Scientist: This site on the ribonuclease P protein component from Nitrosomonadales mixes arginines and lysines with serines, phenylalanines and exposed backbone. How does an antibody complement such a charged, uneven surface?

The target sequence is: MQTLVMLKKTDEFSSVFSFRKRISSHFFVVHYRPSLSPSMRVGFVVAKKVAKHAVERNYMRRVLREVCRHGLTVSLTADVVIQVQKKFIKQDFSQVNQELNVILNKIQKKLNGE

The starting Fv is: VH: QVQLQESGPGLVKPSETLSLTCTVSGFLEYPDQLHWVRQAPGKGLEWLGVIALDGITHYNTPFTSRLTISVDTSKNQFSLKLSSVTAADTAVYYCARETNGPLPHWGQGTLVTVSS VL: EIVLTQSPDFQSVTPKEKVTITCRASQSVGMSLHWYQQKPDQSPKLLIKHATWLNSGIPSRFSGSGSGTDFTLTINSLEAEDAATYYCQQWAEQLDTFGQGTKLEIK

Predicted complex (target, then binder):
């Protein structure tokens, strides 16, 4: 199990957004760019318009962290921002995990020139 | 209440540079990106380009050699320069504010005519 | 280089009819497709975002559906004020594109 590296600074998020590569799914828009970092760096965006209550937003961030630490089948050298576009709940976990893995596999192919 | 407003000359001579400014009201945050879109008379929408608040741009392919978009976040303004214009560049020019994909906020548009 | 093809280019419609406009993408855009309405001498107006989400303030007679390459805008009971040109837009790549437009006129 690899240590999860997080994007922290506003300019790190901005660099990913301004690269303007993204893949969307039912629950997510995943923004990405190539990175010189030896490991994937991940940021999460969970806006109030997706979930009004902080407890809901914090739940979703915890699930995303869990999936990124334990649930992924790929290793990327990319900066990735996972934006939640629809609130998800515990019953959605299997779909959330599957969607993120599908998206990250597509990102890997695109970054490798495929 | 006005969110975006285009300004600049309505008439430009062939071979010269078209220059427009868009003033954006409200706070700009790093997910927001600022677009220029034009529409020739009787035609459809044509996307020109986008600038992020860190200054990174993406231009539509036919315009990469002629188009410059810039932003001044301290003034909440961004600008368009299109060089070497011809009659084909006559259009209504819109600025628009992206909110993570869609363009919910558009300026009123300004007609720019390229004529001798 | 994603091309969006709308159908039909033009349609003459009767009030209270159900109207369907399609947008087909040359490659998958997931749900990253948006719909706009533009009336003569006006700026485009966002109707539907992310394929299916009705924008705030838009009448419930408008709806969007689809994902991937095939998308539909539906007006369930057309009103005279809905006479306009409709555009789809994608943003899945670094460069945005618009469809060519669909003009609706009232009979």

Colleague: Every structure here, and every gain, loss or tie in binding, is computed rather than measured. H: and L: mark the antibody's heavy and light chains, and unprefixed residues are the target's. Numbering runs sequentially along each chain.

Scientist: The first step takes H:His35 to Asp and H:Asp54 to Gly. The histidine grazes Arg20, and H:Asp54 hydrogen-bonds to Ser18. Would this be a step backward?

Colleague: Yes, predicted binding worsens, so the starting design stays. No reliable bound arrangement emerges, and neither replacement can be blamed alone.

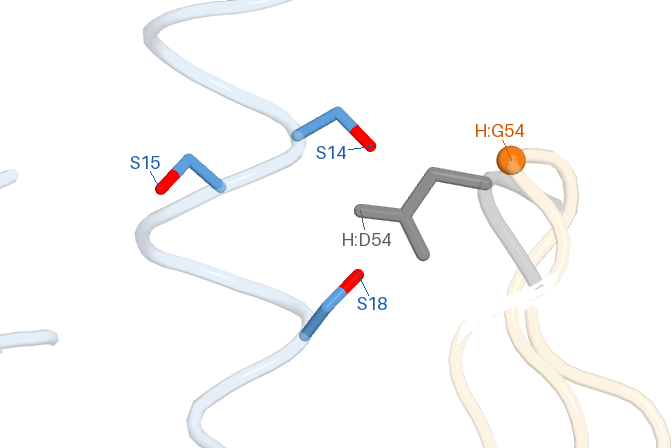
H:Asp54 to Gly beside Ser14, Ser15 and Ser18, with the old side chain gray, the new one orange and target residues blue. Here and below, any dashes link polar atoms that lie close in one sampled model; the text goes by what most predictions agree on, which may be fewer bonds.

Scientist: L:Gly30, in the first light-chain loop, just brushes Ser24. Is L:Gly30 to Asp tolerated without loss of affinity?

Colleague: Yes, and modelled affinity even improves, so it carries forward. The aspartate rests against Ile23 and forms a salt bridge with Lys106. Pairing with that positive charge probably explains the gain.

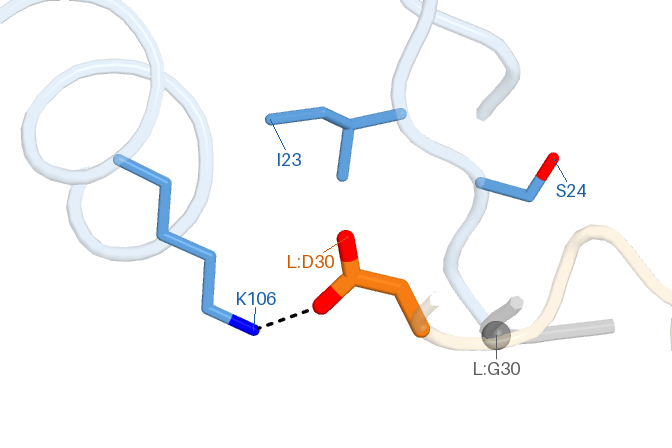
L:Gly30 to Asp, with Ile23, Ser24 and Lys106.

Scientist: Nearby, L:Ser32 hydrogen-bonds to Ser24. How does L:Ser32 to Tyr look for binding?

Colleague: Poor; predicted binding deteriorates. Tyrosine only skims Arg22, Ile23 and Ser24, and the hydrogen bond disappears. The ring may be too bulky to sit against this strand.

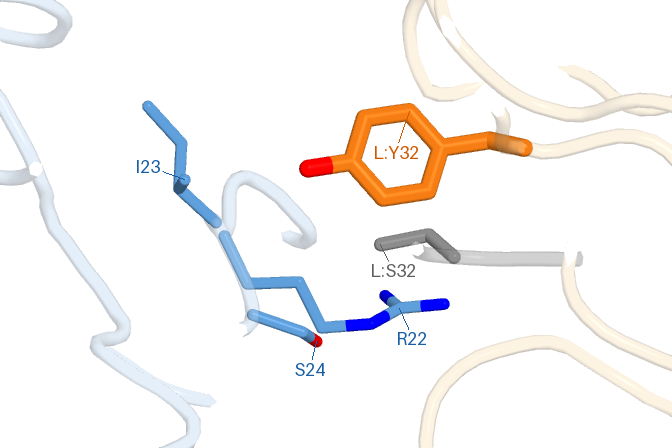
L:Ser32 to Tyr, with Arg22, Ile23 and Ser24.

Scientist: With that serine and its Ser24 bond restored, how does L:Ser32 to Arg fare against the best design so far?

Colleague: It fares far worse in the predictions, with no dependable placement on the target. A long, positive side chain plausibly suffers both crowding and repulsion near Arg22.

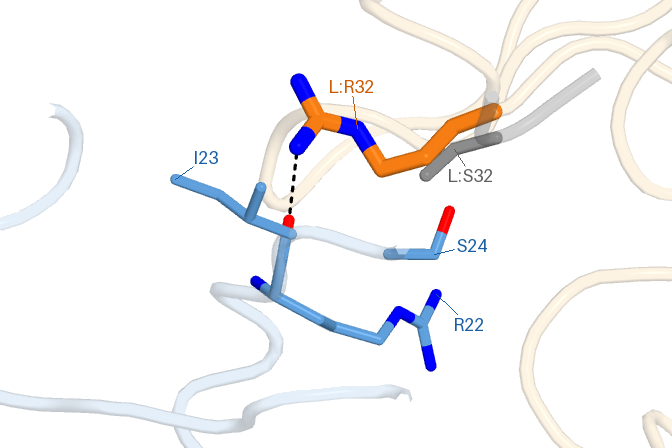
L:Ser32 to Arg, with Arg22, Ile23 and Ser24.

Scientist: H:Ala52, in the second heavy-chain loop, lies against Ser18. Should H:Ala52 to Gln be avoided?

Colleague: Yes, computed binding drops. Glutamine still meets Ser18, but H:Gln33 loses its hydrogen bond to the Phe17 backbone, suggesting that the extra length disturbs its neighbours.

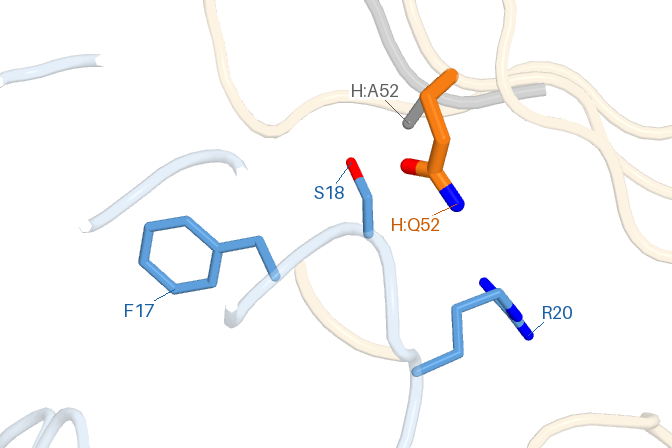
H:Ala52 to Gln, with Phe17, Ser18 and Arg20.

Scientist: H:Val50 contacts Arg20, and H:Ile56 contacts Ser18. Would H:Val50 to Tyr with H:Ile56 to Leu be a step backward?

Colleague: Yes, predicted binding worsens sharply, and the complex has no trustworthy geometry. Tyrosine might crowd Arg20, but its effect cannot be separated from the leucine's.

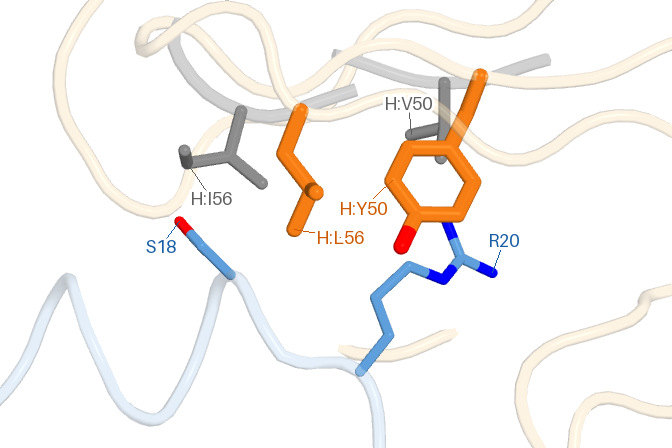
H:Val50 to Tyr and H:Ile56 to Leu, with Ser18 and Arg20.

Scientist: H:Asp54 now hydrogen-bonds to Ser14 and Ser18, while L:Ala92 lightly touches Lys21 and Arg22. Is H:Asp54 to Glu with L:Ala92 to Lys tolerated without loss of affinity?

Colleague: No, expected affinity falls steeply, and the new contacts are too uncertain to describe. Lysine beside positive target residues could be repelled, although the longer glutamate may also contribute.

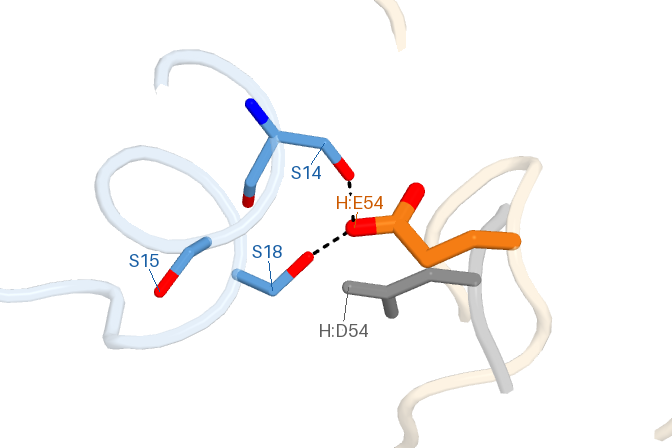
H:Asp54 to Glu, with Ser14, Ser15 and Ser18.

Scientist: L:Trp91, in the third light-chain loop, leans on Arg20, Arg22 and His31, and its backbone hydrogen-bonds to Arg22. How does L:Trp91 to Leu look?

Colleague: Promising: predicted binding improves, making this the best design so far. Leucine hardly reaches Arg20 and Arg22, and L:His50 loses its bond to Gln85, so the contacts don't explain the gain.

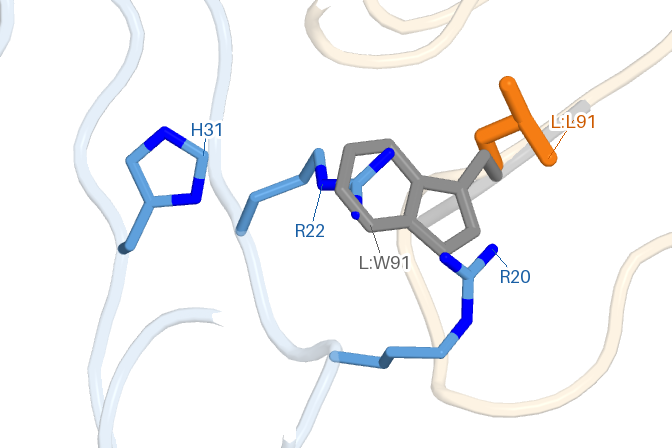
L:Trp91 to Leu, with Arg20, Arg22 and His31.

Scientist: H:Gln33, in the first heavy-chain loop, hydrogen-bonds to the Phe17 backbone and to Arg20, which it also lies against. How does H:Gln33 to Tyr fare?

Colleague: It is predicted to fare worse. Tyrosine touches both residues and keeps the backbone bond, but loses the bond to Arg20. Glutamine's amide probably suits that arginine better.

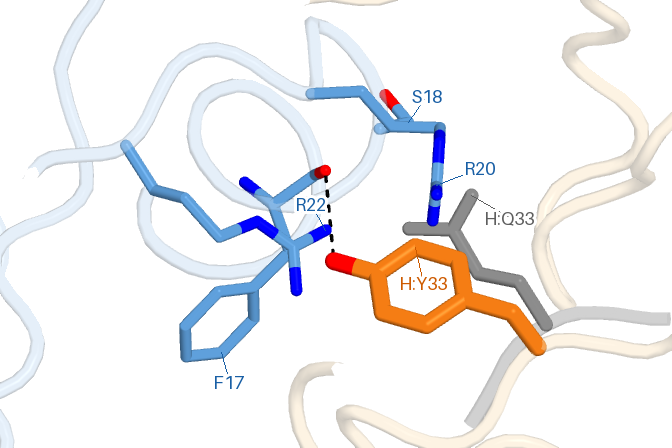
H:Gln33 to Tyr, with Phe17, Ser18, Arg20 and Arg22.

Scientist: L:Ser32 still hydrogen-bonds to Ser24. Should L:Ser32 to Asn be avoided?

Colleague: Yes, modelled binding drops. Asparagine settles against Arg22 without the Ser24 bond. Even a modestly larger polar group seems to fit less well.

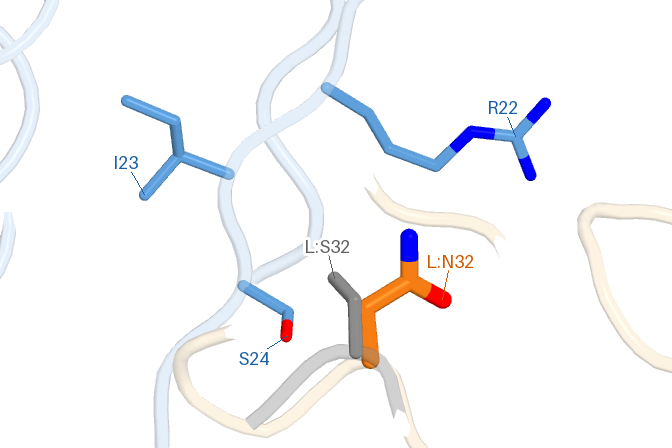
L:Ser32 to Asn, with Arg22, Ile23 and Ser24.

Scientist: L:Leu91 makes only glancing contact with Arg20 and Arg22. Would L:Leu91 to Asn be a step backward?

Colleague: No, a predicted step forward, and it is kept. Asparagine nestles against Arg22, and its backbone regains the hydrogen bond to that residue. A compact polar side chain may suit these charged surroundings better than leucine.

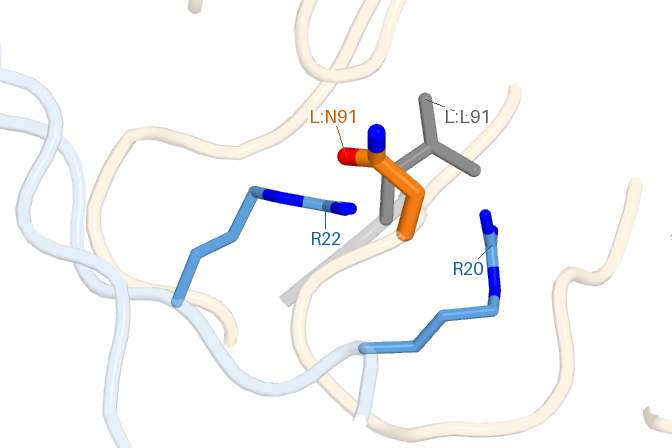
L:Leu91 to Asn, with Arg20 and Arg22.

Scientist: In this design too, L:Ser32 bonds to Ser24. Is L:Ser32 to Gln tolerated without loss of affinity?

Colleague: No, computed affinity falls greatly. Glutamine bonds to Ser24 and contacts Arg22, but L:Asn91 loses its packing against Arg22, as does L:Met31 against Ser25. The longer side chain may displace its neighbours.

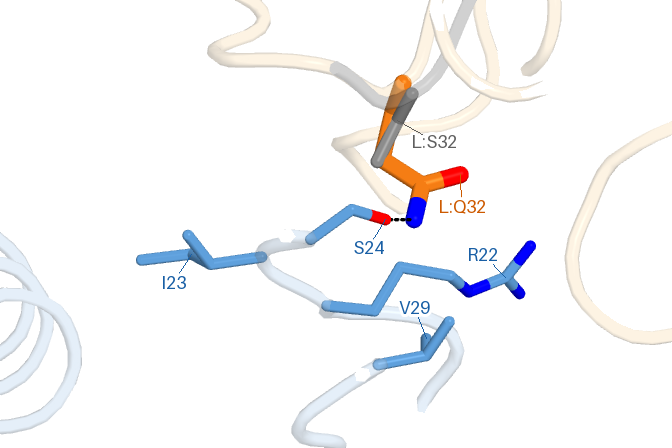
L:Ser32 to Gln, with Arg22, Ile23, Ser24 and Val29.

Scientist: H:Asp54 hydrogen-bonds to Ser18, and L:Trp53, in the second light-chain loop, rests on His26 and Lys86. How does H:Asp54 to Asn with L:Trp53 to Thr look?

Colleague: Promising: predicted binding improves, and both carry forward. Asparagine keeps the Ser18 bond, threonine scarcely reaches Lys86, and H:Tyr30 regains contact with Ser14. The Ser18 bond apparently needs no charge, but neither replacement can take the credit alone.

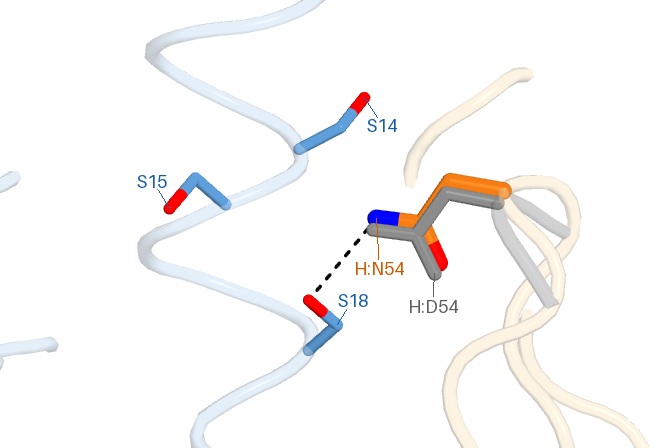
H:Asp54 to Asn, with Ser14, Ser15 and Ser18.

Scientist: On this background, where L:Ser32 retains its Ser24 bond, how does L:Ser32 to Asn fare against the best design so far?

Colleague: It fares far worse in the predictions. Yet asparagine contacts Arg22 and hydrogen-bonds to both its backbone and Ser24, so the contacts don't account for the loss.

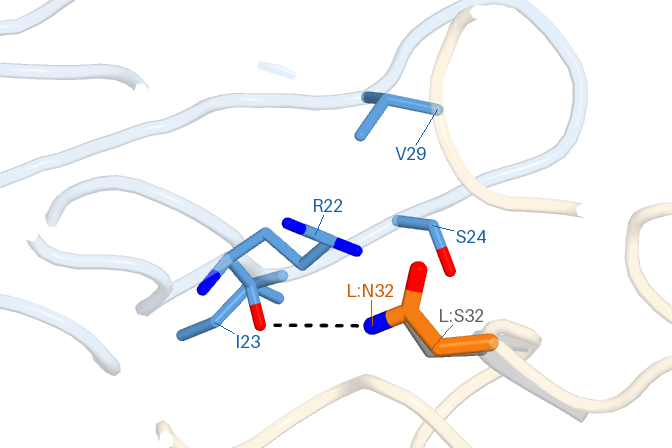
L:Ser32 to Asn, with Arg22, Ile23, Ser24 and Val29.

Scientist: H:Thr99, in the third heavy-chain loop, grazes Lys49. Should H:Thr99 to Arg be avoided?

Colleague: Not necessarily; it is predicted to be about neutral, and threonine stays. Arginine finds no lasting target contact, which probably explains why it matters little.

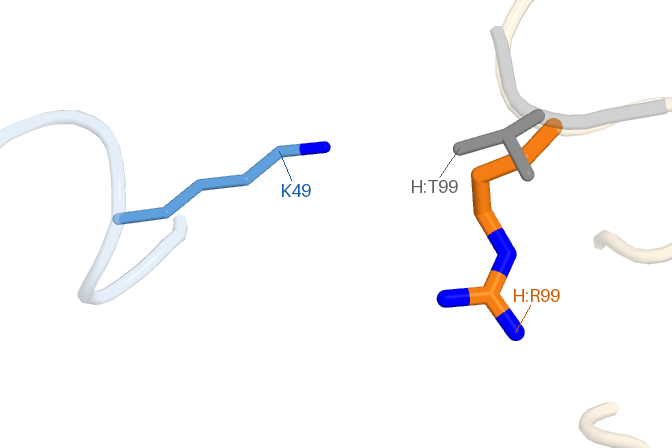
H:Thr99 to Arg, with Lys49.

Scientist: L:Asp30 touches Ile23 and pairs with Lys106. Would L:Asp30 to Glu be a step backward?

Colleague: No, more like standing still in modelled binding, so aspartate remains. Glutamate makes the same contacts, suggesting that charge matters more here than length.

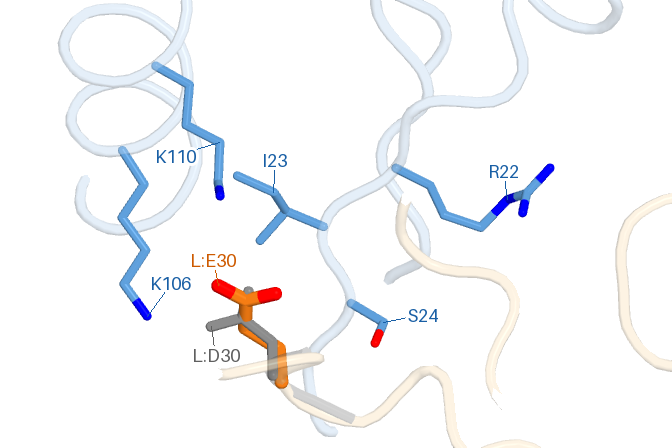
L:Asp30 to Glu, with Arg22, Ile23, Ser24, Lys106 and Lys110.

Scientist: L:Asn91 lies against Arg22 and bonds to it through its own backbone. Is L:Asn91 to His tolerated without loss of affinity?

Colleague: No, predicted affinity drops sharply. Histidine preserves both interactions, so they offer no explanation. Since tryptophan also trails leucine, rigid rings may fit poorly here.

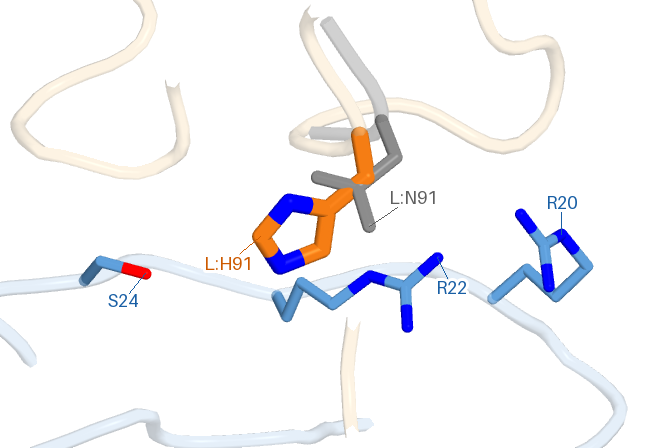
L:Asn91 to His, with Arg20, Arg22 and Ser24.

Scientist: Which design ranks highest overall?

Colleague: The one combining H:Asp54 to Asn, L:Gly30 to Asp, L:Trp53 to Thr and L:Trp91 to Asn. It is predicted to bind far better than the start, with a confidently modelled interface.

Its sequence is: VH: QVQLQESGPGLVKPSETLSLTCTVSGFLEYPDQLHWVRQAPGKGLEWLGVIALNGITHYNTPFTSRLTISVDTSKNQFSLKLSSVTAADTAVYYCARETNGPLPHWGQGTLVTVSS VL: EIVLTQSPDFQSVTPKEKVTITCRASQSVDMSLHWYQQKPDQSPKLLIKHATTLNSGIPSRFSGSGSGTDFTLTINSLEAEDAATYYCQQNAEQLDTFGQGTKLEIK

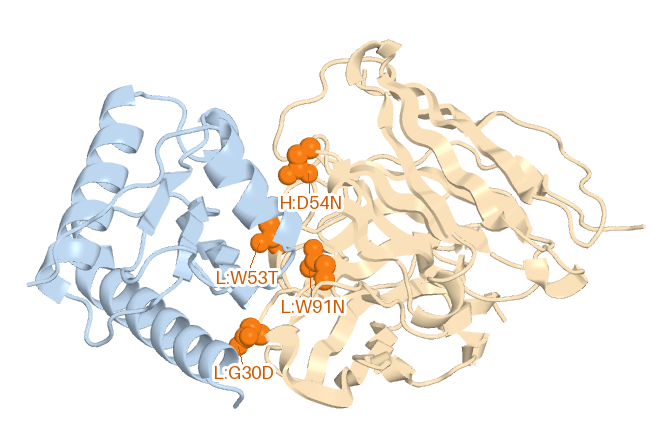
The whole final complex, with the target pale blue, the binder pale orange and side chains that differ from the start as orange spheres.

Scientist: So what does this target want from a binder?

Colleague: The predictions favor acidic partners for its positive charges: H:Glu98 for Arg20 and Arg22, L:Asp96 for Arg20, L:Glu93 for Lys21 and Lys110, and L:Asp30 or a glutamate there for Lys106.

They also favor polar residues that fit closely. H:Gln33 bonds to Arg20 and the Phe17 backbone, H:Asn54 to Ser18, and L:Ser32 to Ser24. L:Asn91 sits against Arg22, while L:Ala92, L:Gln94 and H:His58 bond to exposed target backbone. Around these, H:Tyr30 covers the helix from Thr10 to Phe17, and the nonpolar H:Val50, H:Ala52 and H:Ile56 meet Arg20 or Ser18.

The predictions argue against enlarging L:Ser32 or H:Ala52, and against aromatic rings in place of L:Asn91 or H:Gln33. Extra bulk at H:Val50 and positive charge at L:Ala92 are suspect too, though each appears only in a paired replacement. On this surface, modelled binding seems to reward matched charge and snug fit more than added contact.